User: A histidine, the only one in the binding site, sits on the first helix of my target, the acyl-coenzyme A thioesterase 13-like protein from Comatulida. My minibinder faces the site with two helices.

The target sequence is: MAGSKSNATFQAIKQITQHVANTKRYDRVLRNIQVVSAKPGHCVCRLKVDEEHLNMYGTMHGGYISTLIDSVTTFALLSTEAGTAGVSVNLNVSFHKAAKPGDEVTIDGKVMKQGRTLAFTEAQLTNSDGVVLATGQHVKHVGSS

The starting binder, our first baseline, is: HNFHNITPEERRRLKKQRDAAIRNVEEFFDQKFRELEESGKGTEEALDELRKELKEDIKEVERIFSYYLNP

Structure prediction before any mutation:
């Protein structure tokens, strides 16, 4: 199950993100996201900040950052061996530094712990210089209830 | 959790994307089959093991997509 499974996981997550580019649902806001890697419990994505991602002050919208964290941590969870998307219980985001149009941001999502009923995930957003822009924690219910 | 059924168009598109991921996995394994045979180490046991890995990886793609196809 190991070996080539990282490639299969990556191909699946990559195609899922291409599907959302054509949906009418909320997830279409992620249509320009690029999957850099997807491994068991770890997904890295990249996005170039464009005008549609901005708040009224011309910097990356905090709600959009929260959406990126929500989605990329879910991709990391889907990438685990017994992983499922789960249902959000808590999403906590700390904003450290603004991103501007033209910035390339990297979203690094990881599964920190996966119990029988709860999965604990985290993500970090950085710019091209490696400066932390935001961090987040996403707790998901993954039980069968 | 009340996800409304995906539309026929969304389902068709999602299946197309699943099939594309499967094709990419198959291409990855085609290279591995060629390498195994070119190395001279392509025993029937080695080939059977590689076929099992391919099957398991296709199942992994199907598992991930099932969350979206059968919510």
């Amino acid at each position: 199950m190991a070996g080539s499974k990282s490639n299969a996981t990556f191909q699946a997550i990559k195609q899922i993100t291409q599907h959302v580019a054509n949906t009418k649902r909320y997830d279409r806001v992620l249509r320009n996201i690029q999957v850099v890697s997807a491994k068991p419990g770890h997904c890295v994505c990249r996005l170039k900040v464009d005008e549609e991602h901005l708040n009224m002050y011309g910097t990356m919208h905090g709600g959009y950052i929260s959406t990126l964290i929500d989605s990329v941590t879910t991709f990391a969870l889907l990438s685990t061996e017994a992983g499922t998307a789960g249902v959000s219980v808590n999403l906590n985001v700390s904003f450290h530094k603004a991103a501007k149009p033209g910035d390339e941001v990297t979203i690094d999502g990881k599964v920190m712990k996966q119990g029988r009923t709860l999965a604990f995930t985290e993500a970090q957003l950085t710019n091209s210089d490696g400066v932390v822009l935001a961090t987040g924690q996403h707790v998901k219910h993954v039980g069968s209830s | 959790h009340n996800f409304h059924n995906i539309t026929p168009e969304e389902r068709r598109r999602l299946k197309k994307q699943r099939d594309a991921a499967i094709r990419n996995v198959e291409e990855f394994f085609d290279q591995k089959f060629r390498e195994l045979e070119e190395s001279g180490k392509g025993t029937e046991e080695a080939l059977d093991e590689l076929r099992k890995e391919l099957k398991e990886d296709i199942k992994e793609v199907e598992r991930i997509f099932s969350y979206y196809l059968n919510p």

Model: Every structure and outcome I describe is a computed prediction, with no experimental check. Substitutions are always in the binder, and each candidate is compared with the baseline, meaning the best design so far.

User: Is p.Glu10Asn/p.Ala21Pro likely to make the binder stickier toward the target?

Model: No, it is predicted to be far less sticky, so the baseline stays. On the binder's first helix, Glu10 forms a salt bridge with target Arg25, and Ala21 nestles against target Gln11 and Gln15. The candidate cannot be placed reliably on the target. Asparagine removes a charge and proline tends to break helices, so either could be responsible.

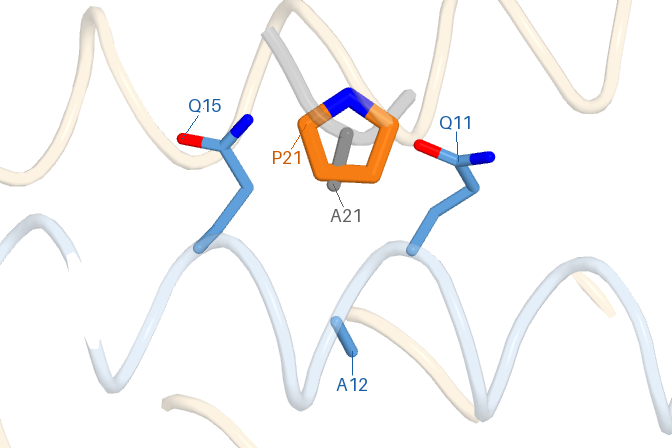
The p.Ala21Pro substitution, with the old side chain in gray, the new in orange, and target Gln11, Ala12 and Gln15 in blue. Each close-up shows one of several predicted models, with close polar atoms joined by dashes; the description keeps to bonds found in a majority of the models.

User: Tell me whether p.Arg63Leu affects binding.

Model: It seems to: predicted binding weakens sharply, and arginine stays. From the binder's second helix, Arg63 hydrogen-bonds to the target backbone at Leu78, Thr80 and Gly83. A leucine side chain cannot donate such bonds, which may be why this candidate has no dependable bound position.

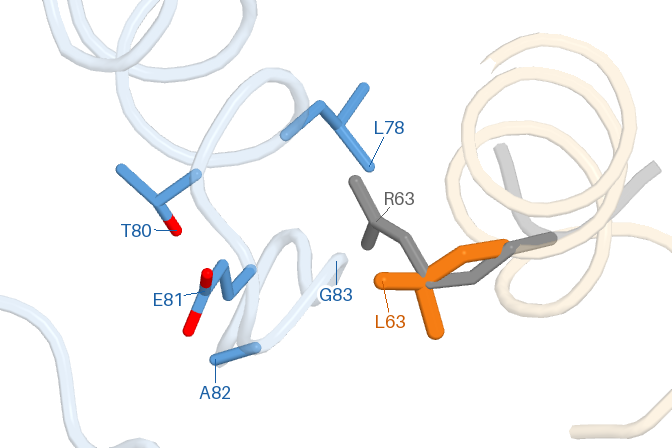
The p.Arg63Leu substitution beside target Leu78, Thr80, Glu81 and Gly83.

User: Would p.Asn24Ile/p.Glu53Gln disrupt binding?

Model: Yes, modelled binding is weaker, and neither substitution is kept. Binder Ile24 still touches target Gln11 but lacks asparagine's hydrogen bond to it. On the second helix, Glu53 only grazes target Ser4, whereas Gln53 rests on target Met1. Binder Phe28 also loses target Asn7. The cost cannot be assigned to either substitution alone.

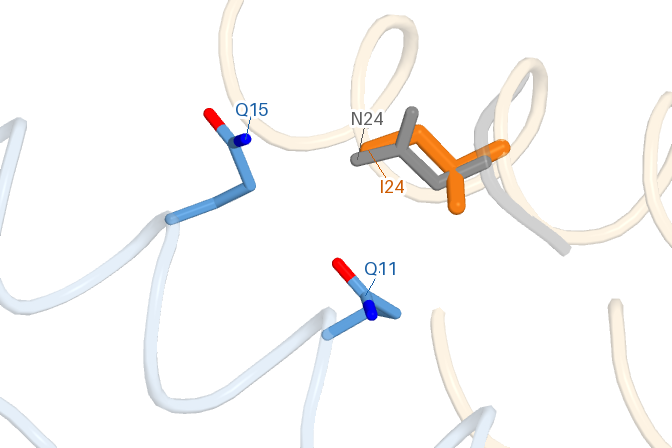
The p.Asn24Ile substitution with target Gln11 and Gln15.

User: Is p.Glu10Lys/p.Gln17Met harmful or helpful?

Model: Very harmful, the prediction suggests, so both are dropped. In the baseline, Glu10 pairs with target Arg25, and Gln17 lies against target Gln15 and His19. Lysine could repel that arginine, and methionine gives up a polar tip among polar neighbors, but with no trustworthy complex these remain guesses.

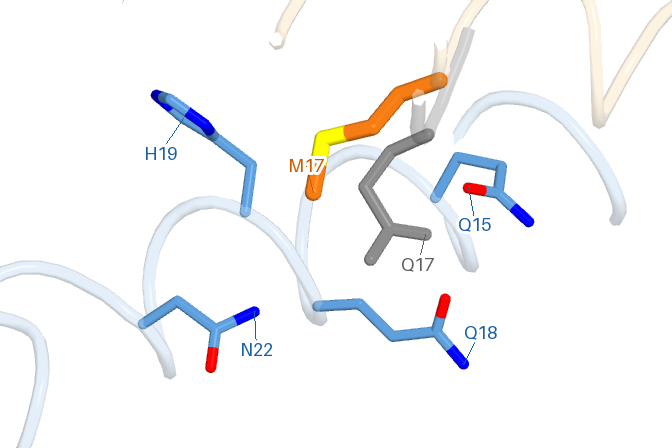
The p.Gln17Met substitution among target Gln15, Gln18, His19 and Asn22.

User: Would the p.Ala21Ser/p.Asp57Val candidate bind better or worse than the baseline?

Model: Far worse, as computed, and the baseline holds. Binder Ala21 fits against target Gln11 and Gln15, while Asp57, on the second helix, hydrogen-bonds to target Ser4 and touches Ala8. No convincing arrangement emerges for the candidate. Valine cannot make that hydrogen bond, and serine favors helices less than alanine does; either may matter.

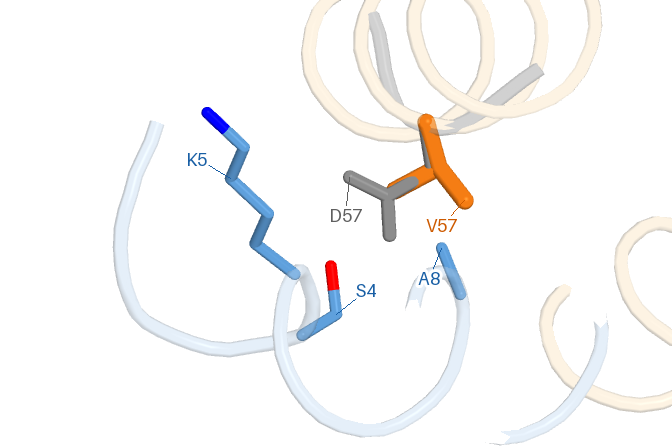
The p.Asp57Val substitution, laid onto the earlier design's pose, with target Ser4, Lys5 and Ala8.

User: What's the binding outcome of p.Glu60Asp?

Model: No meaningful shift is predicted, so it is not adopted. On the binder's second helix, Glu60 leans on target Lys5, and the shorter Asp60 forms a salt bridge with it, as does binder Asp57. However, binder Glu10 loses its bridge to target Arg25, and some packing disappears elsewhere. Gains and losses may cancel.

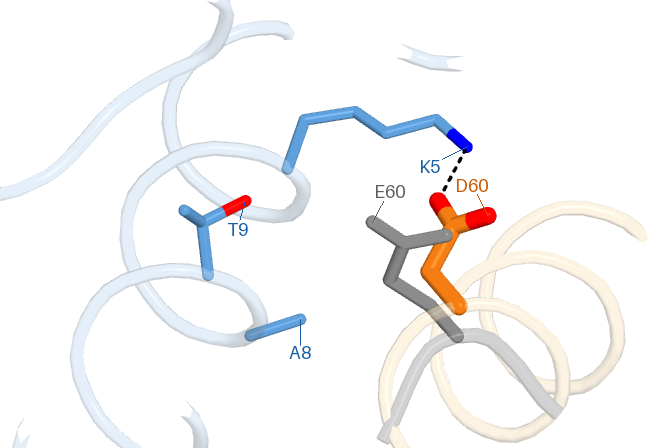
The p.Glu60Asp substitution near target Lys5, Ala8 and Thr9.

User: Is p.Gln17Arg likely to make the binder stickier?

Model: Yes, it is predicted to be stickier, and it becomes the baseline. Binder Arg17 keeps glutamine's packing against target Gln15 and His19, extends to Gln18, and hydrogen-bonds to both of those glutamines. A long side chain ending in hydrogen-bond donors seems well matched to this amide-rich stretch.

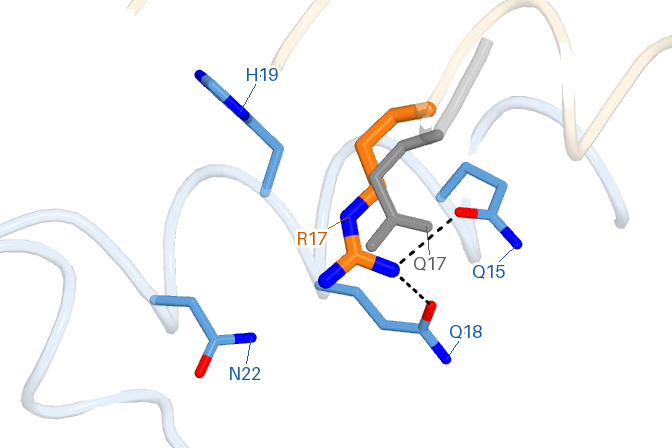
The p.Gln17Arg substitution among target Gln15, Gln18, His19 and Asn22.

User: Tell me whether p.Asn24Gln affects binding.

Model: It seems to: computed binding improves, and Gln24 is carried forward. It still lies against target Gln11 but gives up asparagine's hydrogen bond, and binder Val25 loses touch with that same target residue. The contacts do not explain the gain. Glutamine's greater preference for helices is one possibility.

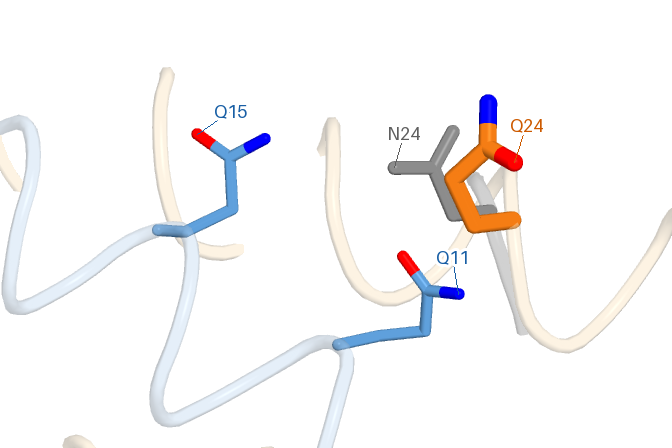
The p.Asn24Gln substitution with target Gln11 and Gln15.

User: Would p.Val61Ala disrupt binding?

Model: Yes, predicted binding is severely disrupted, so valine stays. Val61, on the binder's second helix, sits against target Ala8 and Ala12, which alanine hardly reaches. Because those target side chains are so small, the binder probably has to supply the nonpolar bulk that fills the space between the helices.

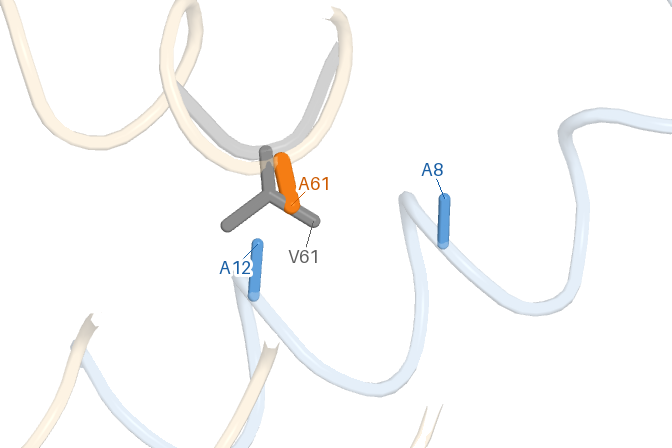
The p.Val61Ala substitution opposite target Ala8 and Ala12.

User: Is p.Leu14Tyr harmful or helpful?

Model: Strongly harmful in the prediction, and it is discarded. Leucine and tyrosine at this first-helix position both contact target His19, and binder Arg13 gains contact with it too. Nothing there accounts for the drop, though the larger, rigid ring may fit less comfortably.

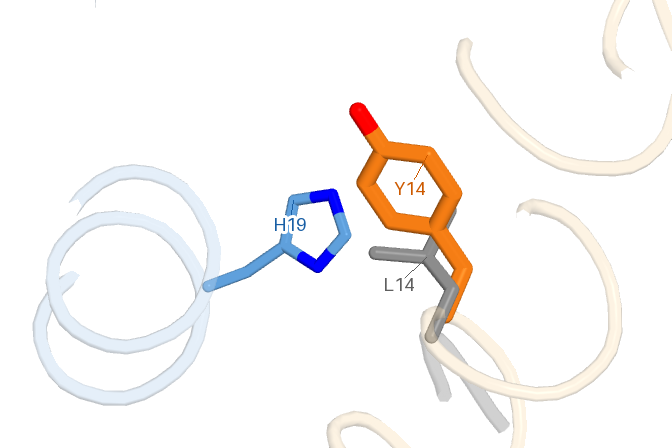
The p.Leu14Tyr substitution beside target His19.

User: Would p.Asn2His bind better or worse than the baseline?

Model: Neither; it is expected to bind about the same, and the baseline is unchanged. Asn2, in a binder loop, only brushes target Gly86, and histidine makes no lasting contact, so there appears to be little at stake.

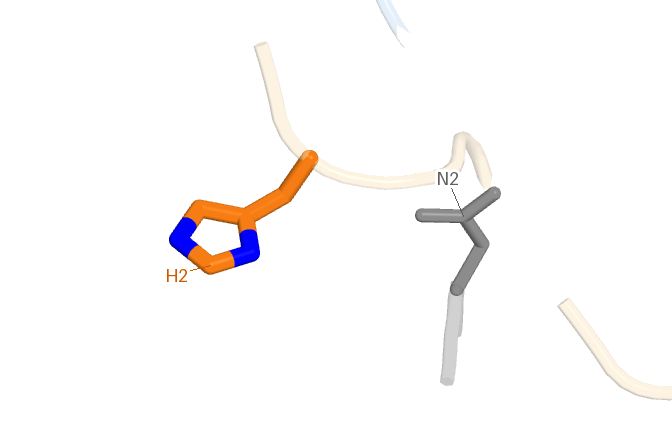
The p.Asn2His substitution, with the old binder laid onto the new pose and no target residue close enough to draw.

User: What's the binding outcome of p.Glu60Val?

Model: A predicted improvement, which joins the baseline. By this stage binder Glu60 only skims target Thr9 and Ser79, whereas Val60 settles against target Ala8. Since aspartate's salt bridge brings no net benefit here, compact nonpolar packing seems the more useful role for this position.

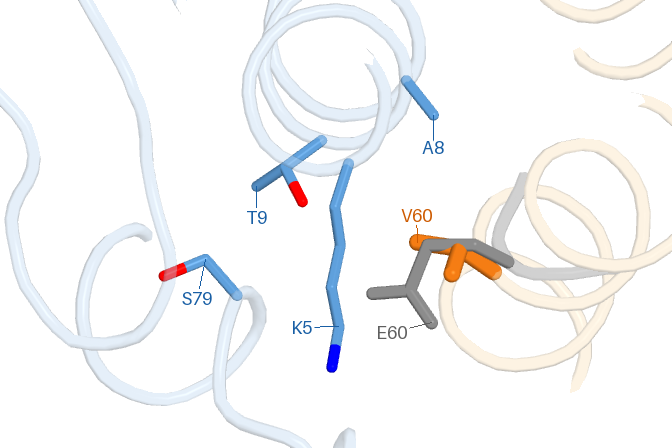
The p.Glu60Val substitution with target Lys5, Ala8, Thr9 and Ser79.

User: Is p.Ala21Thr likely to make the binder stickier?

Model: No, it is modelled as far less sticky, and alanine remains. Binder Thr21 keeps target Gln11 but loses Gln15. Further along, binder Gln24 leaves target Gln11, binder Phe29 leaves target Ser4, and binder Phe28 moves from target Asn7 to Lys5 and Ser6. This suggests that a branched side chain is too bulky here and pushes the helices out of alignment.

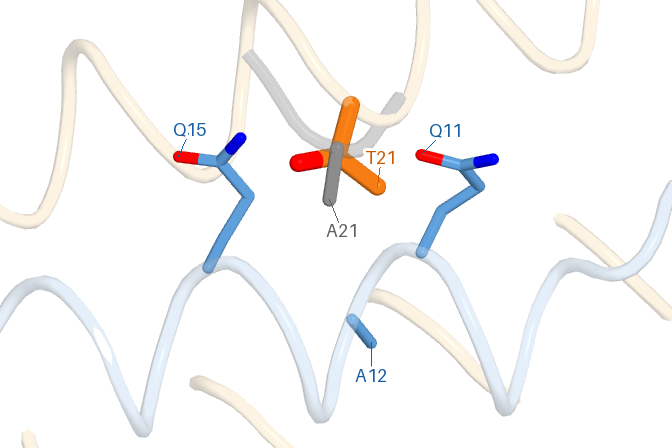
The p.Ala21Thr substitution against target Gln11, Ala12 and Gln15.

User: Tell me whether p.Tyr68Arg affects binding.

Model: It seems to: predicted binding weakens, so tyrosine stays. Near the end of the binder's second helix, Tyr68 covers target Ile16 and Leu78. Arginine gives up that hydrophobic packing and puts a positive charge near target Arg25. A new hydrogen bond from binder Glu10 to target His19 apparently cannot compensate.

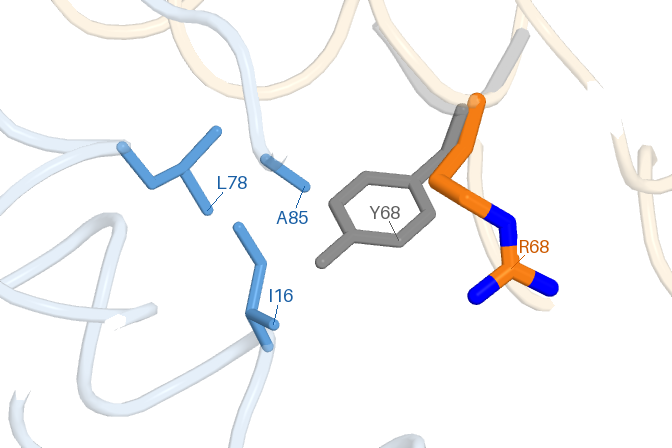
The p.Tyr68Arg substitution with target Ile16, Leu78 and Ala85.

User: Would p.Phe28Tyr disrupt binding?

Model: No, modelled binding looks undisturbed, though without a gain the baseline keeps phenylalanine. Either ring on the binder's first helix lies over target Ser4 and Asn7, so the added hydroxyl seems to contribute little.

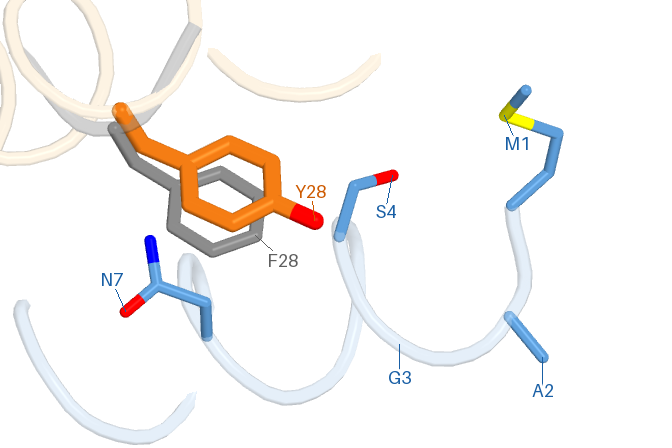
The p.Phe28Tyr substitution near target Met1, Gly3, Ser4 and Asn7.

User: Is p.Phe33Lys harmful or helpful?

Model: Neither, going by the prediction, and it is not kept. Neither side chain at this first-helix position holds a contact with the target, which probably explains the tolerance. Nearby, binder Phe28 picks up target Gly3 while binder Phe29 loses target Ser4.

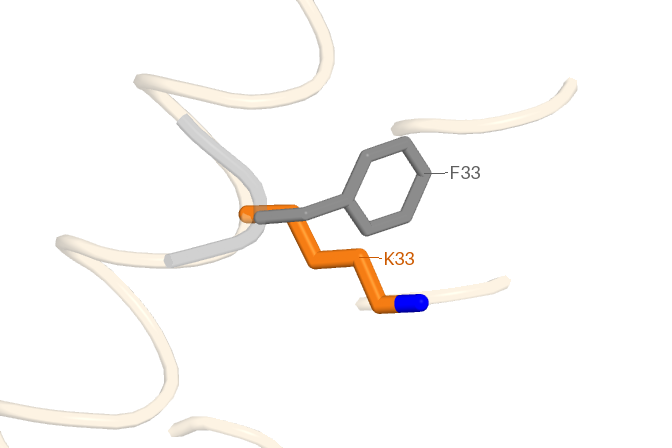
The p.Phe33Lys substitution, with no target residue close enough to draw.

User: Would p.Asn2His/p.Arg13Asp bind better or worse than the baseline?

Model: Better, as computed, and both substitutions are carried forward. Binder position 2 has no stable target contact before or after. On the first helix, Arg13 now scarcely reaches target His19, whereas Asp13 rests against it and forms a hydrogen bond, which a carboxylate can readily accept from histidine. Asp13 is the likelier cause, since p.Asn2His alone is neutral, albeit on an earlier baseline.

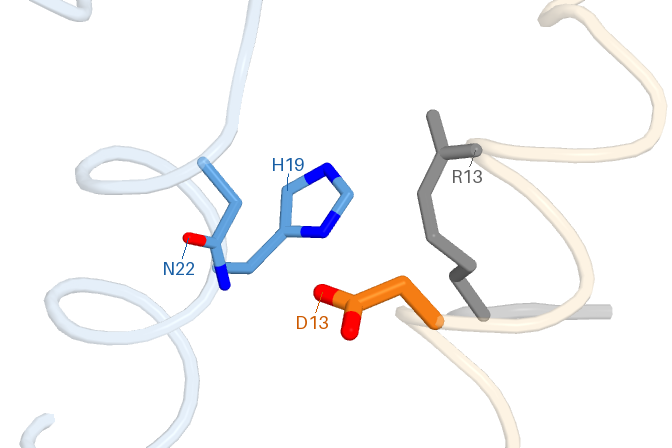
The p.Arg13Asp substitution beside target His19 and Asn22.

User: What's the binding outcome of p.Lys32Leu?

Model: No meaningful shift is expected, so lysine stays. Lys32, on the binder's first helix, has no persistent partner, while leucine reaches target Met1. That chain end is probably mobile, so touching it may be worth little.

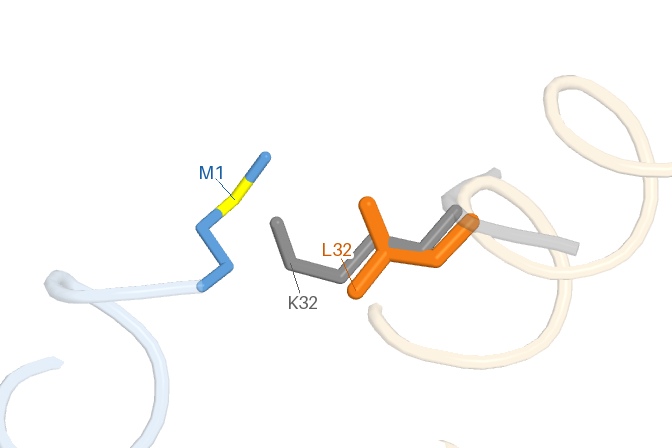
The p.Lys32Leu substitution with target Met1.

User: Is p.Leu50Arg likely to make the binder stickier?

Model: No, predicted binding is about unchanged, and the baseline stands. Neither leucine nor arginine at this second-helix position engages the target consistently, so the added charge seems to fall outside the interface.

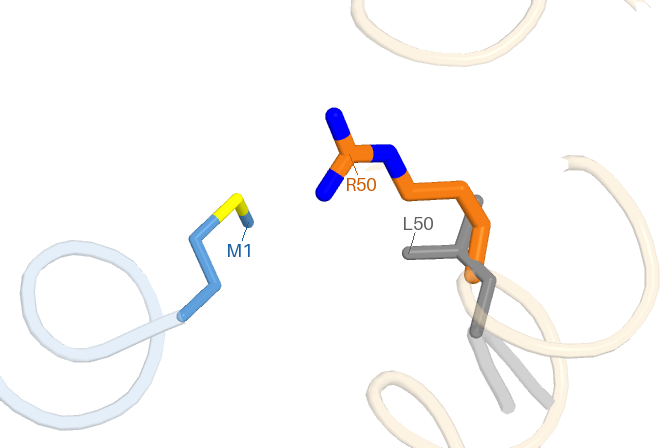
The p.Leu50Arg substitution with target Met1.

User: Which design is best overall?

Model: The one carrying p.Asn2His/p.Arg13Asp/p.Gln17Arg/p.Asn24Gln/p.Glu60Val. It is predicted to bind far better than the starting design, and its interface is modelled with confidence.

Its sequence is: HHFHNITPEERRDLKKRRDAAIRQVEEFFDQKFRELEESGKGTEEALDELRKELKEDIKVVERIFSYYLNP

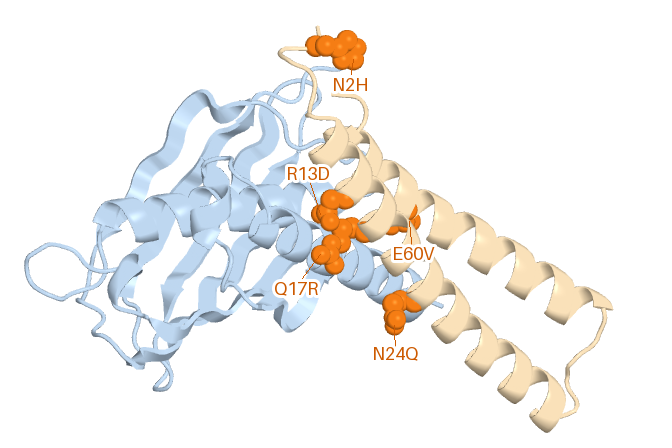
The whole final complex, with the target in pale blue, the binder in pale orange and the side chains that differ from the start as orange spheres.

User: What does this target want from a binder?

Model: The predictions favor polar partners around the target's histidine and close nonpolar packing along the helix leading up to it. At the polar end, they favor binder Asp13 bonding to target His19, Leu14 resting against that ring, and a long donor, Arg17, reaching target Gln15 and Gln18. Binder Glu10 pairs with target Arg25, although no candidate isolates its value.

In the middle, they favor a tiny Ala21 and a Gln24 on the binder, both against target Gln11. Binder Val60 and Val61 cover target Ala8, with Val61 also meeting Ala12. Binder Ile64, Phe65 and Tyr67 extend that surface but are never varied, and Tyr68 supplies a ring for target Ile16 and Leu78. At the edges, binder Arg63 donates hydrogen bonds to the target backbone, finally at Thr80 and Glu81, while binder Asp57 bonds to target Ser4. Either phenylalanine or tyrosine serves at binder position 28.

The predictions argue against enlarging binder Ala21, shrinking Val61, putting tyrosine in place of Leu14, removing the donors of Arg63, or trading Tyr68 for a positive charge near target Arg25. They show little to gain from the substitutions tried at peripheral binder positions 32, 33 and 50.